The target is a hydrogenase maturation protease from Desulfobacterales bacterium.

Target sequence: MTPILFIGIGNEFRQDDGAGVYIARELKKKKLEGVVIKEHRGEGFDLMDLWKAFKKVVLFDAASSGAAPGTIHRFEIPPDEVSKTVFCCSTHAFSIADVINLAETLDQLPESLVVYGVEGKSFEQGEGLSCEVREAGQKIIKQVINNARY

Starting minibinder sequence: SKEELLDLLKEMFREFERMVESGASEEEFDKVISSYREKVDEIKPDDPPLQKAIDVFFNILYRQYDKYFN

Structure prediction before any mutation:
């Protein structure tokens, strides 16, 4: 039985860009069965190697689309398309939208891919999540725990 | 091969990040980008999805390049 892979994407030293990492670390504390949890900076090709062995993958990342901070975006692939305007790049990596588009083109997507984006407030240098982003992350954690029970 | 292409693109992205960190000039970036484009062309993927993937990659790279210099 292949476990579910959870990947928290981002940089904890860029304020709300640490949203995905926060979610991953909180999920690690829950000690869920049947999951593997990893943190990743979002490099596209390394990310595809990471998920290659998994049938079900869930990604967590920060978003920057102009929506209110703490807005939760959820894409289930298939059949959804990940919006490039929702996932603006973190500073030194492909955005996960770019990665997913590239993986789709190369026929290297997992069978089930779910992407959570949390709309960030600030991406300046420094640690710490805004209140809105932390609250959104907590909501995502609850949703994911309920789904992982399947 | 698809694996050769992916390895080369990974290598190019890492080199780009190193040049950003070191404060490389625009001329240095252009030179390096041109060199890797030649290497990608030598692989000569005849698969339309691979050609599209190359286009997607370079569009992303040039977007990051513009961000760095603008």
């Amino acid at each position: 039985m292949t476990p579910i892979l959870f990947i928290g994407i981002g940089n904890e030293f860029r304020q709300d860009d640490g949203a995905g990492v926060y979610i991953a670390r909180e999920l690690k504390k829950k000690k869920l069965e049947g999951v593997v949890i990893k943190e990743h900076r979002g490099e596209g090709f390394d990310l595809m190697d990471l998920w290659k062995a998994f049938k079900k993958v869930v990604l967590f990342d920060a978003a920057s689309s102009g929506a209110a901070p703490g807005t939760i975006h959820r894409f289930e692939i298939p059949p959804d398309e990940v919006s490039k305007t929702v996932f603006c790049c973190s500073t030194h990596a492909f955005s996960i939208a770019d990665v997913i588009n590239l993986a789709e083109t190369l026929d290297q997507l997992p069978e089930s891919l779910v992407v959570y984006g949390v709309e960030g407030k600030s991406f300046e240098q420094g640690e710490g999540l805004s209140c809105e982003v932390r609250e959104a992350g907590q909501k995502i954690i609850k949703q994911v725990i309920n789904n992982a029970r399947y | 091969s698809k694996e050769e292409l992916l390895d080369l693109l990974k290598e190019m992205f890492r080199e780009f990040e190193r040049m950003v960190e070191s404060g490389a000039s625009e001329e240095e970036f252009d030179k390096v980008i041109s060199s890797y484009r030649e290497k990608v062309d030598e692989i000569k993927p005849d698969d339309p999805p691979l050609q599209k993937a190359i286009d997607v990659f370079f569009n992303i790279l040039y977007r990051q390049y513009d961000k760095y210099f603008n």

Every structure and outcome here is a computer prediction, and nothing was measured experimentally.

## Variant 1

I'd call Lys10→Glu/Val20→Ser/Pro49→Phe/Ile60→Arg a predicted loser for binding against the starting design, our first baseline. No reliable pose emerges, so we reason from the old contacts. The binder's Lys10 forms a salt bridge with the target's Asp49, which glutamate would repel. Arginine at binder position 60 would also put a bulky, charged group where isoleucine meets the target's Phe94 and Asp98. Either could contribute.

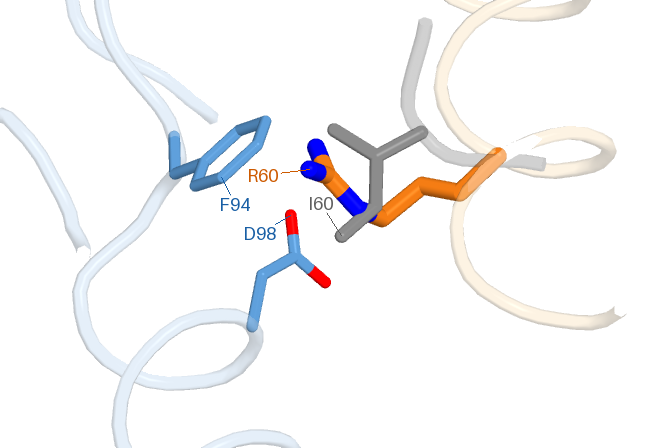
Ile60→Arg laid onto the baseline pose near Phe94 and Asp98, with the old side chain gray, the new one orange and target residues blue. These views use one predicted model apiece and draw its polar contacts as dashes; the description keeps to bonds found in a majority of the models.

## Variant 2

For the Leu9→Tyr/Lys52→Asn/Ile60→Glu/Lys67→Arg variant, the predicted affinity declines. Its placement is uncertain, but a plausible culprit is the binder's Glu60, which would bring negative charge beside the target's Asp98. Shortening the binder's Lys52 could also cost its contact with the target's Thr105.

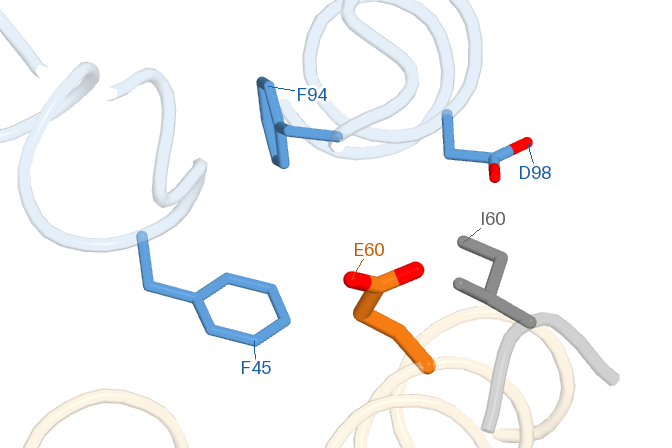
Ile60→Glu with the target's Phe45, Phe94 and Asp98.

## Variant 3

Predicted consequence of Leu9→Phe/Ile60→Lys: preserved binding. The binder's Leu9 only grazes the target's Phe45, whereas Phe9 reaches the target's Leu102 and Leu106. Binder Lys60 gives up isoleucine's contact with the target's Phe94 but forms a salt bridge with Asp98. Elsewhere, the binder's Lys2 loses its hydrogen bond to the target's Leu106 backbone. Gains and losses may cancel, and the baseline stays.

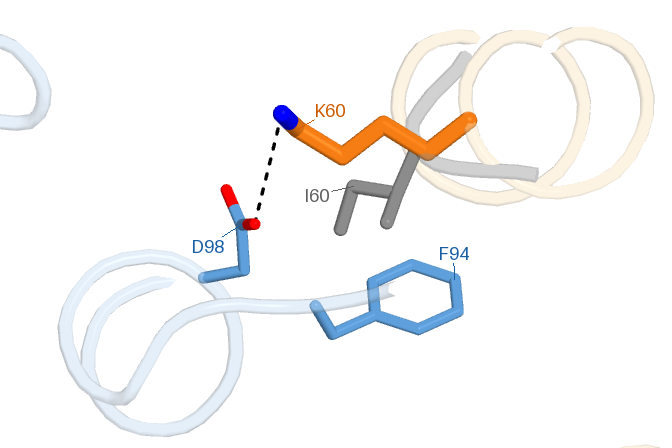
Ile60→Lys with the target's Phe94 and Asp98.

## Variant 4

It seems from the prediction that Phe13→Tyr/Ser22→Ala binds about as strongly as the baseline. The binder's Phe13 rests against the target's Ala93 and Phe94. Tyrosine keeps Phe94 and trades Ala93 for Gly44 and Phe45, so an aromatic ring still occupies this largely nonpolar patch. Binder position 22 makes no lasting contact either way. Neither mutation is kept.

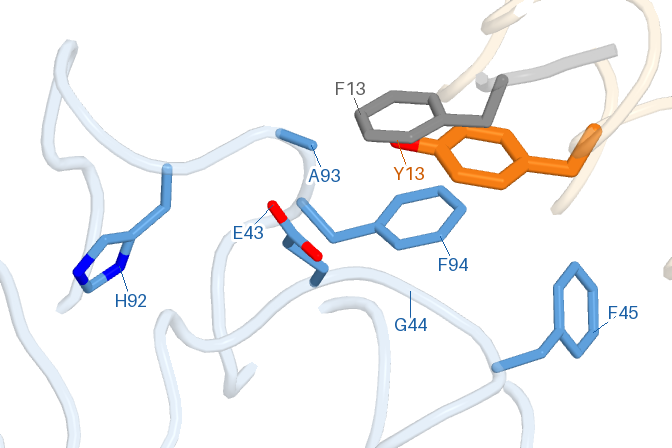
Phe13→Tyr with target residues including Gly44, Phe45, Ala93 and Phe94.

## Variant 5

The Leu6→Gly/Pro49→Met variant's computed engagement with the target likely remains steady. The binder's Leu6 only brushes the target's Met48, Leu106 and Gln108, so removing its side chain may cost little in this pose. Binder Met49 lies against the target's Thr105, which proline hardly reaches, and might compensate. The baseline is unchanged.

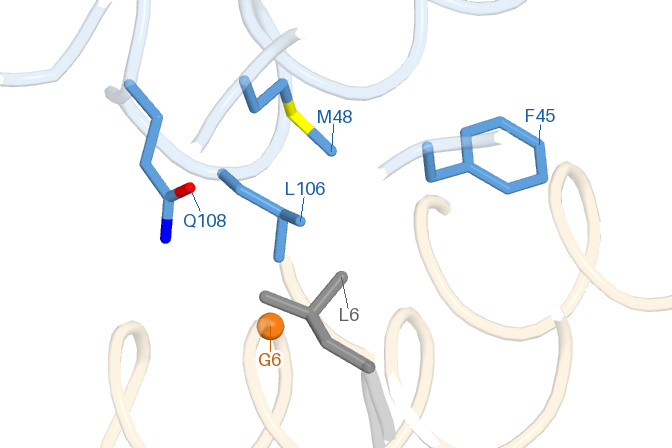
Leu6→Gly with the target's Phe45, Met48, Leu106 and Gln108.

## Variant 6

With Glu17→Phe/Ala53→Leu/Ile60→Ala/Lys67→Glu, the binder's hold is expected to loosen. There is no trustworthy pose to inspect. The binder's Ala53 sits against the target's Thr105 and Leu106, where leucine may not fit, while alanine at binder position 60 would reach less far toward the target's Phe94. Removing the binder's Glu17 should relieve repulsion from the target's Glu43, but any benefit is hidden.

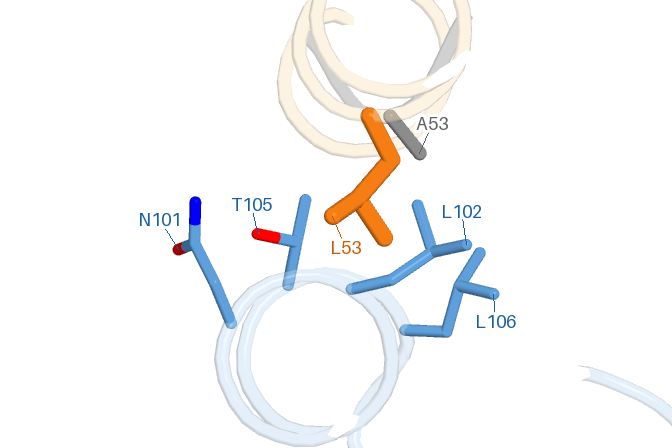
Ala53→Leu laid onto the baseline pose near the target's Asn101, Leu102, Thr105 and Leu106.

## Variant 7

I'd call Phe13→Val/Ile60→Val a loser for predicted binding. Both original binder residues touch the target's Phe94, and both become smaller. That could leave the target's ring poorly covered, although without a dependable pose we cannot tell which mutation matters more.

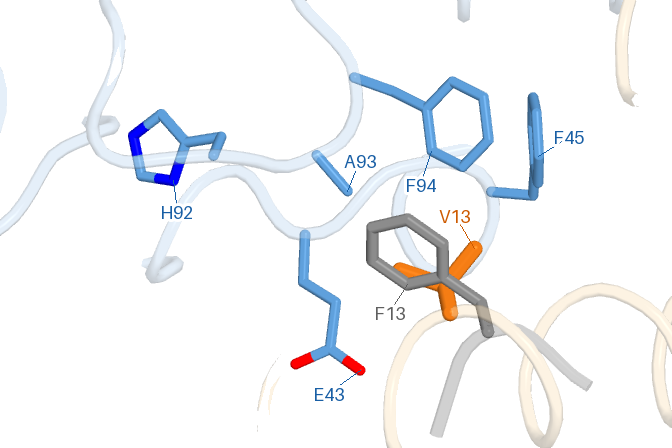
Phe13→Val with target residues including Phe45, Ala93 and Phe94.

## Variant 8

For the Leu9→Ile/Arg14→Ala/Phe57→Tyr/Ile60→Ala variant, the computed affinity falls, and no convincing complex forms. The binder's Phe57 nestles against the target's Phe45 and Phe94, where an added hydroxyl might lack a hydrogen-bonding partner. Alanine at binder position 60 would again remove nonpolar surface nearby.

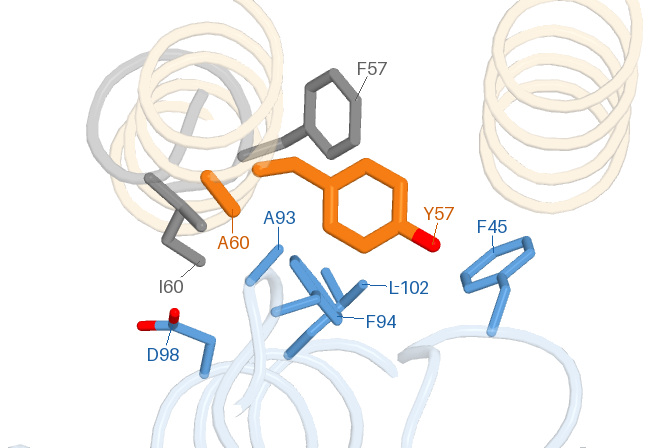
Phe57→Tyr/Ile60→Ala with the target's Phe45, Ala93, Phe94, Asp98 and Leu102.

## Variant 9

Predicted consequence of Phe13→Tyr/Glu38→Val/Pro49→Asp/Ile60→Val: strengthened binding. The binder's Tyr13 contacts the target's Phe45 and Phe94, and its Val60 retains isoleucine's contacts with Phe94 and Asp98. Binder Val38 has no steady target partner, and binder Asp49 only skims the target's Thr105. Meanwhile, the binder's Lys2 exchanges its backbone hydrogen bond for a salt bridge with the target's Asp107, and its Leu6 settles against the target's Gln108.

No single mutation earns the credit, since Tyr13 already appeared in a neutral variant and Val60 in a losing one. Val60 is evidently acceptable here, which points toward the lost ring at position 13 as the trouble in variant 7. All four mutations enter the new baseline.

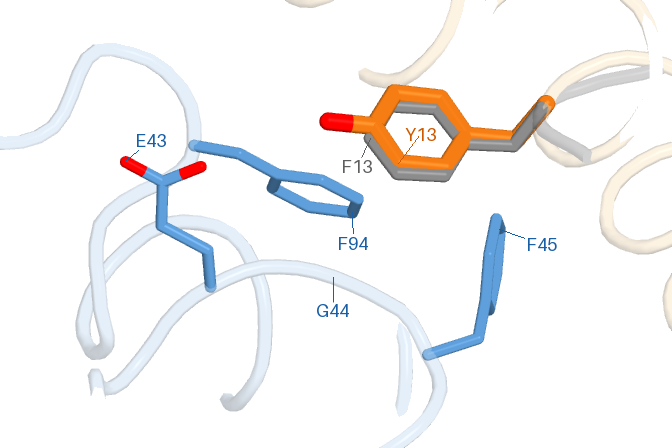
Phe13→Tyr, with the old binder laid onto the new pose, beside the target's Glu43, Gly44, Phe45 and Phe94.

## Variant 10

It seems that Tyr13→Arg/Arg63→Asn binds far less strongly than the baseline, in a prediction that yields no reliable pose. Binder position 13 exchanges its ring for a charge beside the target's Phe45 and Phe94. The binder's Arg63 normally forms a salt bridge with the target's Asp98 and a hydrogen bond to the Ala93 backbone, and short, neutral asparagine is unlikely to replace both.

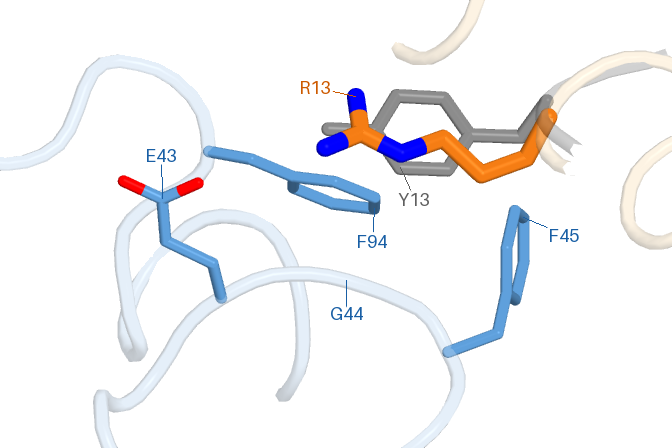
Tyr13→Arg laid onto the baseline pose near the target's Glu43, Gly44, Phe45 and Phe94.

## Variant 11

The Leu6→Val/Lys10→Gln/Asp49→Asn/Phe57→Met variant's predicted engagement likely fades sharply. Binder Val6 keeps the target's Phe45 and Leu106 but no longer reaches Gln108. Binder Gln10 makes only a hydrogen bond to the target's Asp49, where lysine made a salt bridge. Binder Met57 touches the target's Phe45 and Phe94, yet Tyr13 slips off Phe45 and Lys2 loses its pairing with the target's Asp107. Weaker charge pairing and reduced aromatic contact may both contribute.

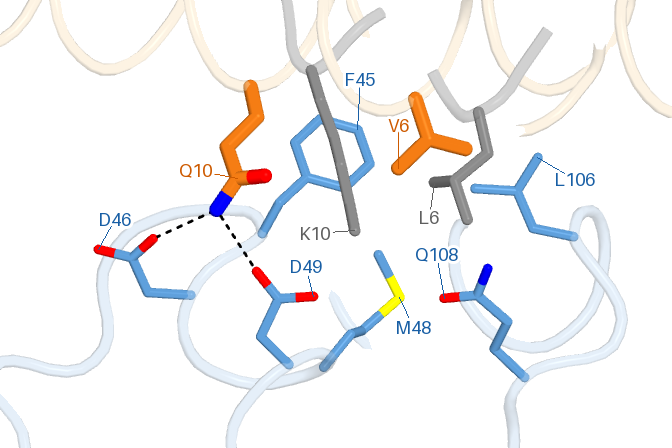
Leu6→Val/Lys10→Gln with target residues including Phe45, Asp49, Leu106 and Gln108.

## Variant 12

With Leu9→Tyr/Arg63→Lys, the modelled hold loosens greatly, and the binder finds no clear placement. Lysine preserves the charge at binder position 63 but lacks arginine's broad guanidinium group, which may be needed to engage the target's Asp98 and Ala93 backbone together. Alternatively, the binder's Tyr9 may fit poorly where leucine meets the target's Phe45, as it also appeared in the weaker variant 2.

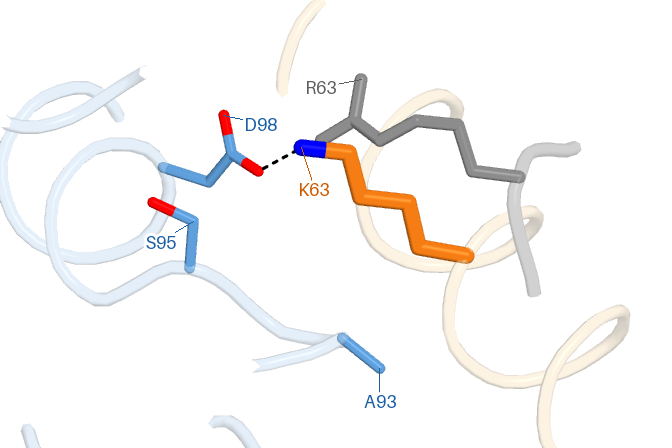
Arg63→Lys with the target's Ala93, Ser95 and Asp98.

## Variant 13

I'd call Ala53→Met/Phe57→Tyr a heavy loser for predicted binding. No credible pose results. Methionine could crowd the target's Thr105 and Leu106, while tyrosine adds a polar group near the target's Phe45. This echoes variants 6 and 8, though neither binder position has been changed alone.

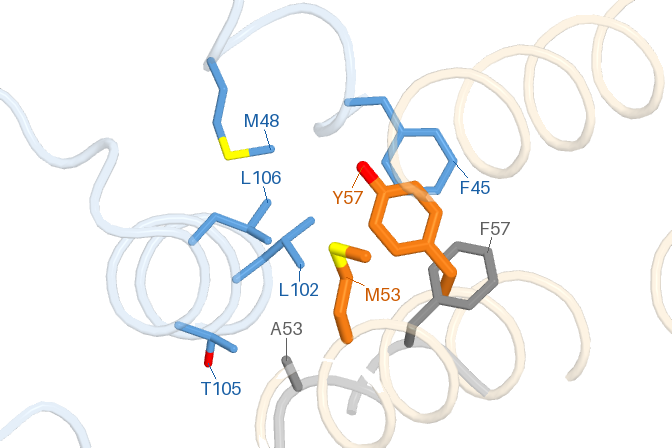
Ala53→Met/Phe57→Tyr with the target's Phe45, Met48, Leu102, Thr105 and Leu106.

## Variant 14

For the Gln64→Met/Lys67→Gln variant, the predicted affinity improves. Binder Met64 keeps glutamine's contact with the target's Ala93 but offers a more hydrophobic surface. Binder Gln67 also rests on Ala93, whereas lysine only glanced off the target's Thr91. The binder's Arg63 closes in on Ala93 too, and its Val56 reaches the target's Asp98. A snugger fit around the target's Ala93 loop plausibly explains the gain, and both mutations join the baseline.

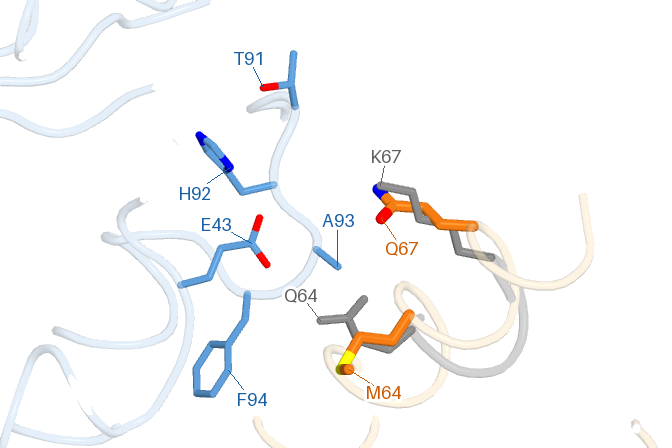
Gln64→Met/Lys67→Gln with target residues including Thr91, His92, Ala93 and Phe94.

## Variant 15

Predicted consequence of Leu6→Lys/Gln67→Asp: greatly weakened binding. Binder Lys6 keeps leucine's contacts and adds a salt bridge to the target's Asp49 and a hydrogen bond to Gln108. However, it sits near the target's positively charged Lys52, and the binder's Lys2 loses its bridge to the target's Asp107. Binder Asp67 also leaves the target's Ala93. New polar bonds apparently cannot offset these losses and the cost of placing charge against nonpolar residues.

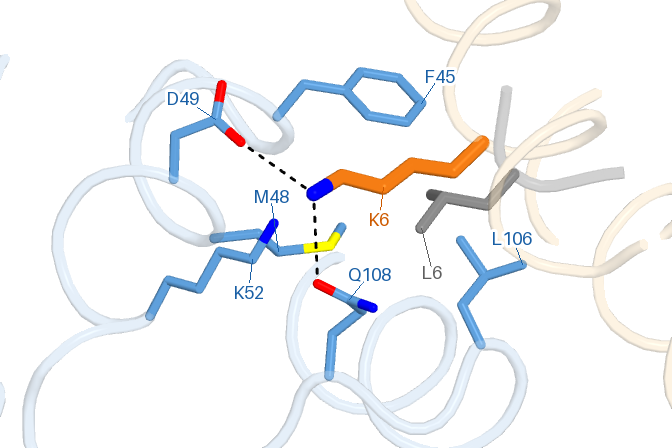
Leu6→Lys with target residues including Phe45, Asp49, Lys52 and Gln108.

## Variant 16

It seems that Lys10→Met/Asp49→Leu/Val60→Leu/Arg63→Asn binds much less strongly than the baseline, with no well-defined pose in the prediction. The binder's Lys10 and Arg63 both lose their charge, removing the partners of the target's Asp49 and Asp98. That is a plausible cause, and it leaves us unable to judge the two new leucines.

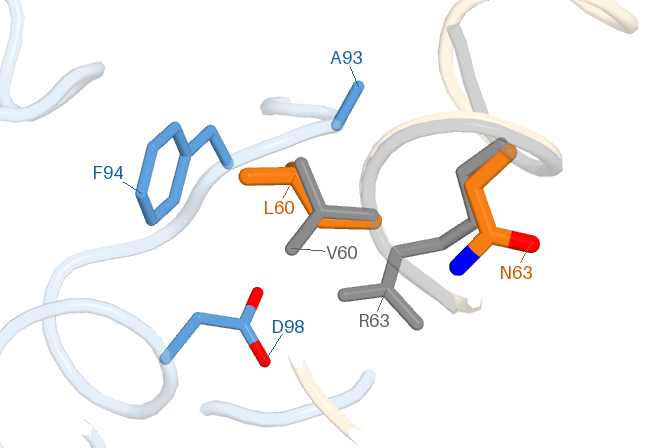
Val60→Leu/Arg63→Asn laid onto the baseline pose near the target's Ala93, Phe94 and Asp98.

## Variant 17

The Leu9→Phe/Ala53→His variant's computed engagement likely fades steeply. Binder Phe9 keeps the target's Phe45 and adds Leu102 and Leu106. Binder His53 forms a hydrogen bond to the target's Thr105 but loses alanine's contact with Leu106. Further along, the binder's Val56 parts from the target's Asp98 and Leu102, and its Arg63 loses the bond to the Ala93 backbone. Since Phe9 was tolerated in variant 3, on an earlier baseline, the likelier explanation is that histidine props the helix away.

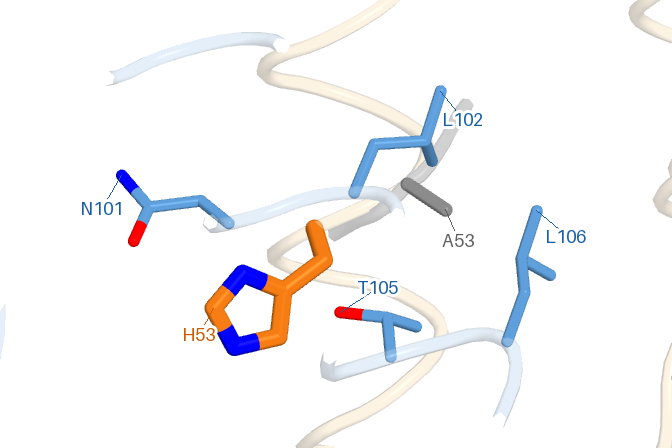
Ala53→His with the target's Asn101, Leu102, Thr105 and Leu106.

## Variant 18

With Glu3→Met/Val56→Ile, the binder's hold is predicted to tighten. Binder Ile56 keeps valine's contact with the target's Leu102 and trades Asp98 for Asn101, while the binder's Lys52 comes to rest on the target's Thr105. Binder Met3 only brushes the target's Gln108, which glutamate did not steadily touch. The extra carbon at position 56 may improve the fit against the target helix, though its effect is not isolated. Both mutations are kept.

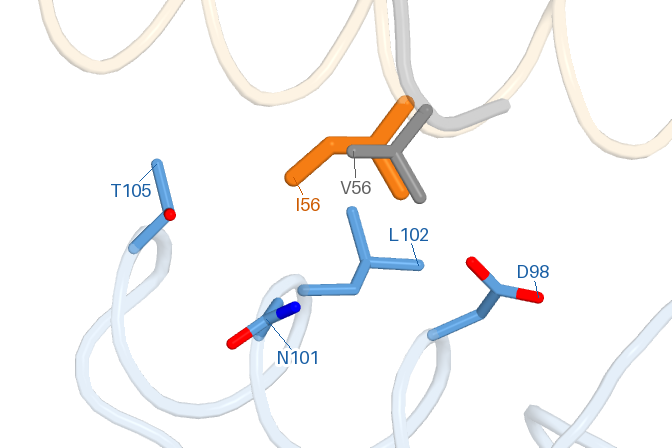
Val56→Ile with the target's Asp98, Asn101, Leu102 and Thr105.

## What the target wants

Variant 18 is the best design overall, predicted to bind far better than the start and modelled with a confident interface. It carries Glu3→Met/Phe13→Tyr/Glu38→Val/Pro49→Asp/Val56→Ile/Ile60→Val/Gln64→Met/Lys67→Gln.

Final sequence: SKMELLDLLKEMYREFERMVESGASEEEFDKVISSYRVKVDEIKPDDPDLQKAIDIFFNVLYRMYDQYFN

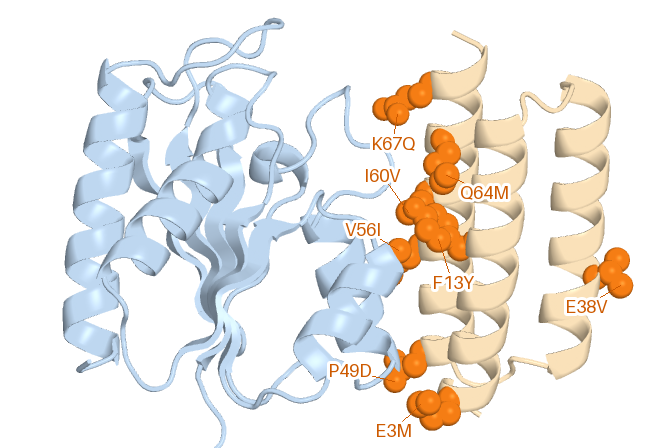
The final complex, with the target pale blue, the binder pale orange and side chains that differ from the start as orange spheres.

The predictions favor a nonpolar center, built from the binder's first and third helices, over the target's Phe45, Phe94, Leu102 and Leu106. On the binder, that means leucines at 6 and 9, an aromatic ring at 13, phenylalanine at 57, and modest branched side chains at 56 and 60. Position 53 fares best as alanine, close against the target helix. Methionine at 64 and glutamine at 67 together suit the target's Ala93 loop.

Around this center, the predictions favor positive binder residues facing the target's aspartates: Lys2 with Asp107, Lys10 with Asp49, and Arg63 with both Asp98 and the Ala93 backbone.

They disfavor replacing the binder's Lys10 or Arg63, enlarging Ala53, removing the ring at 13, altering Phe57, and putting acidic residues at 60 or 67. Each of these was tried only alongside other mutations, so the warnings are inferences from patterns across variants.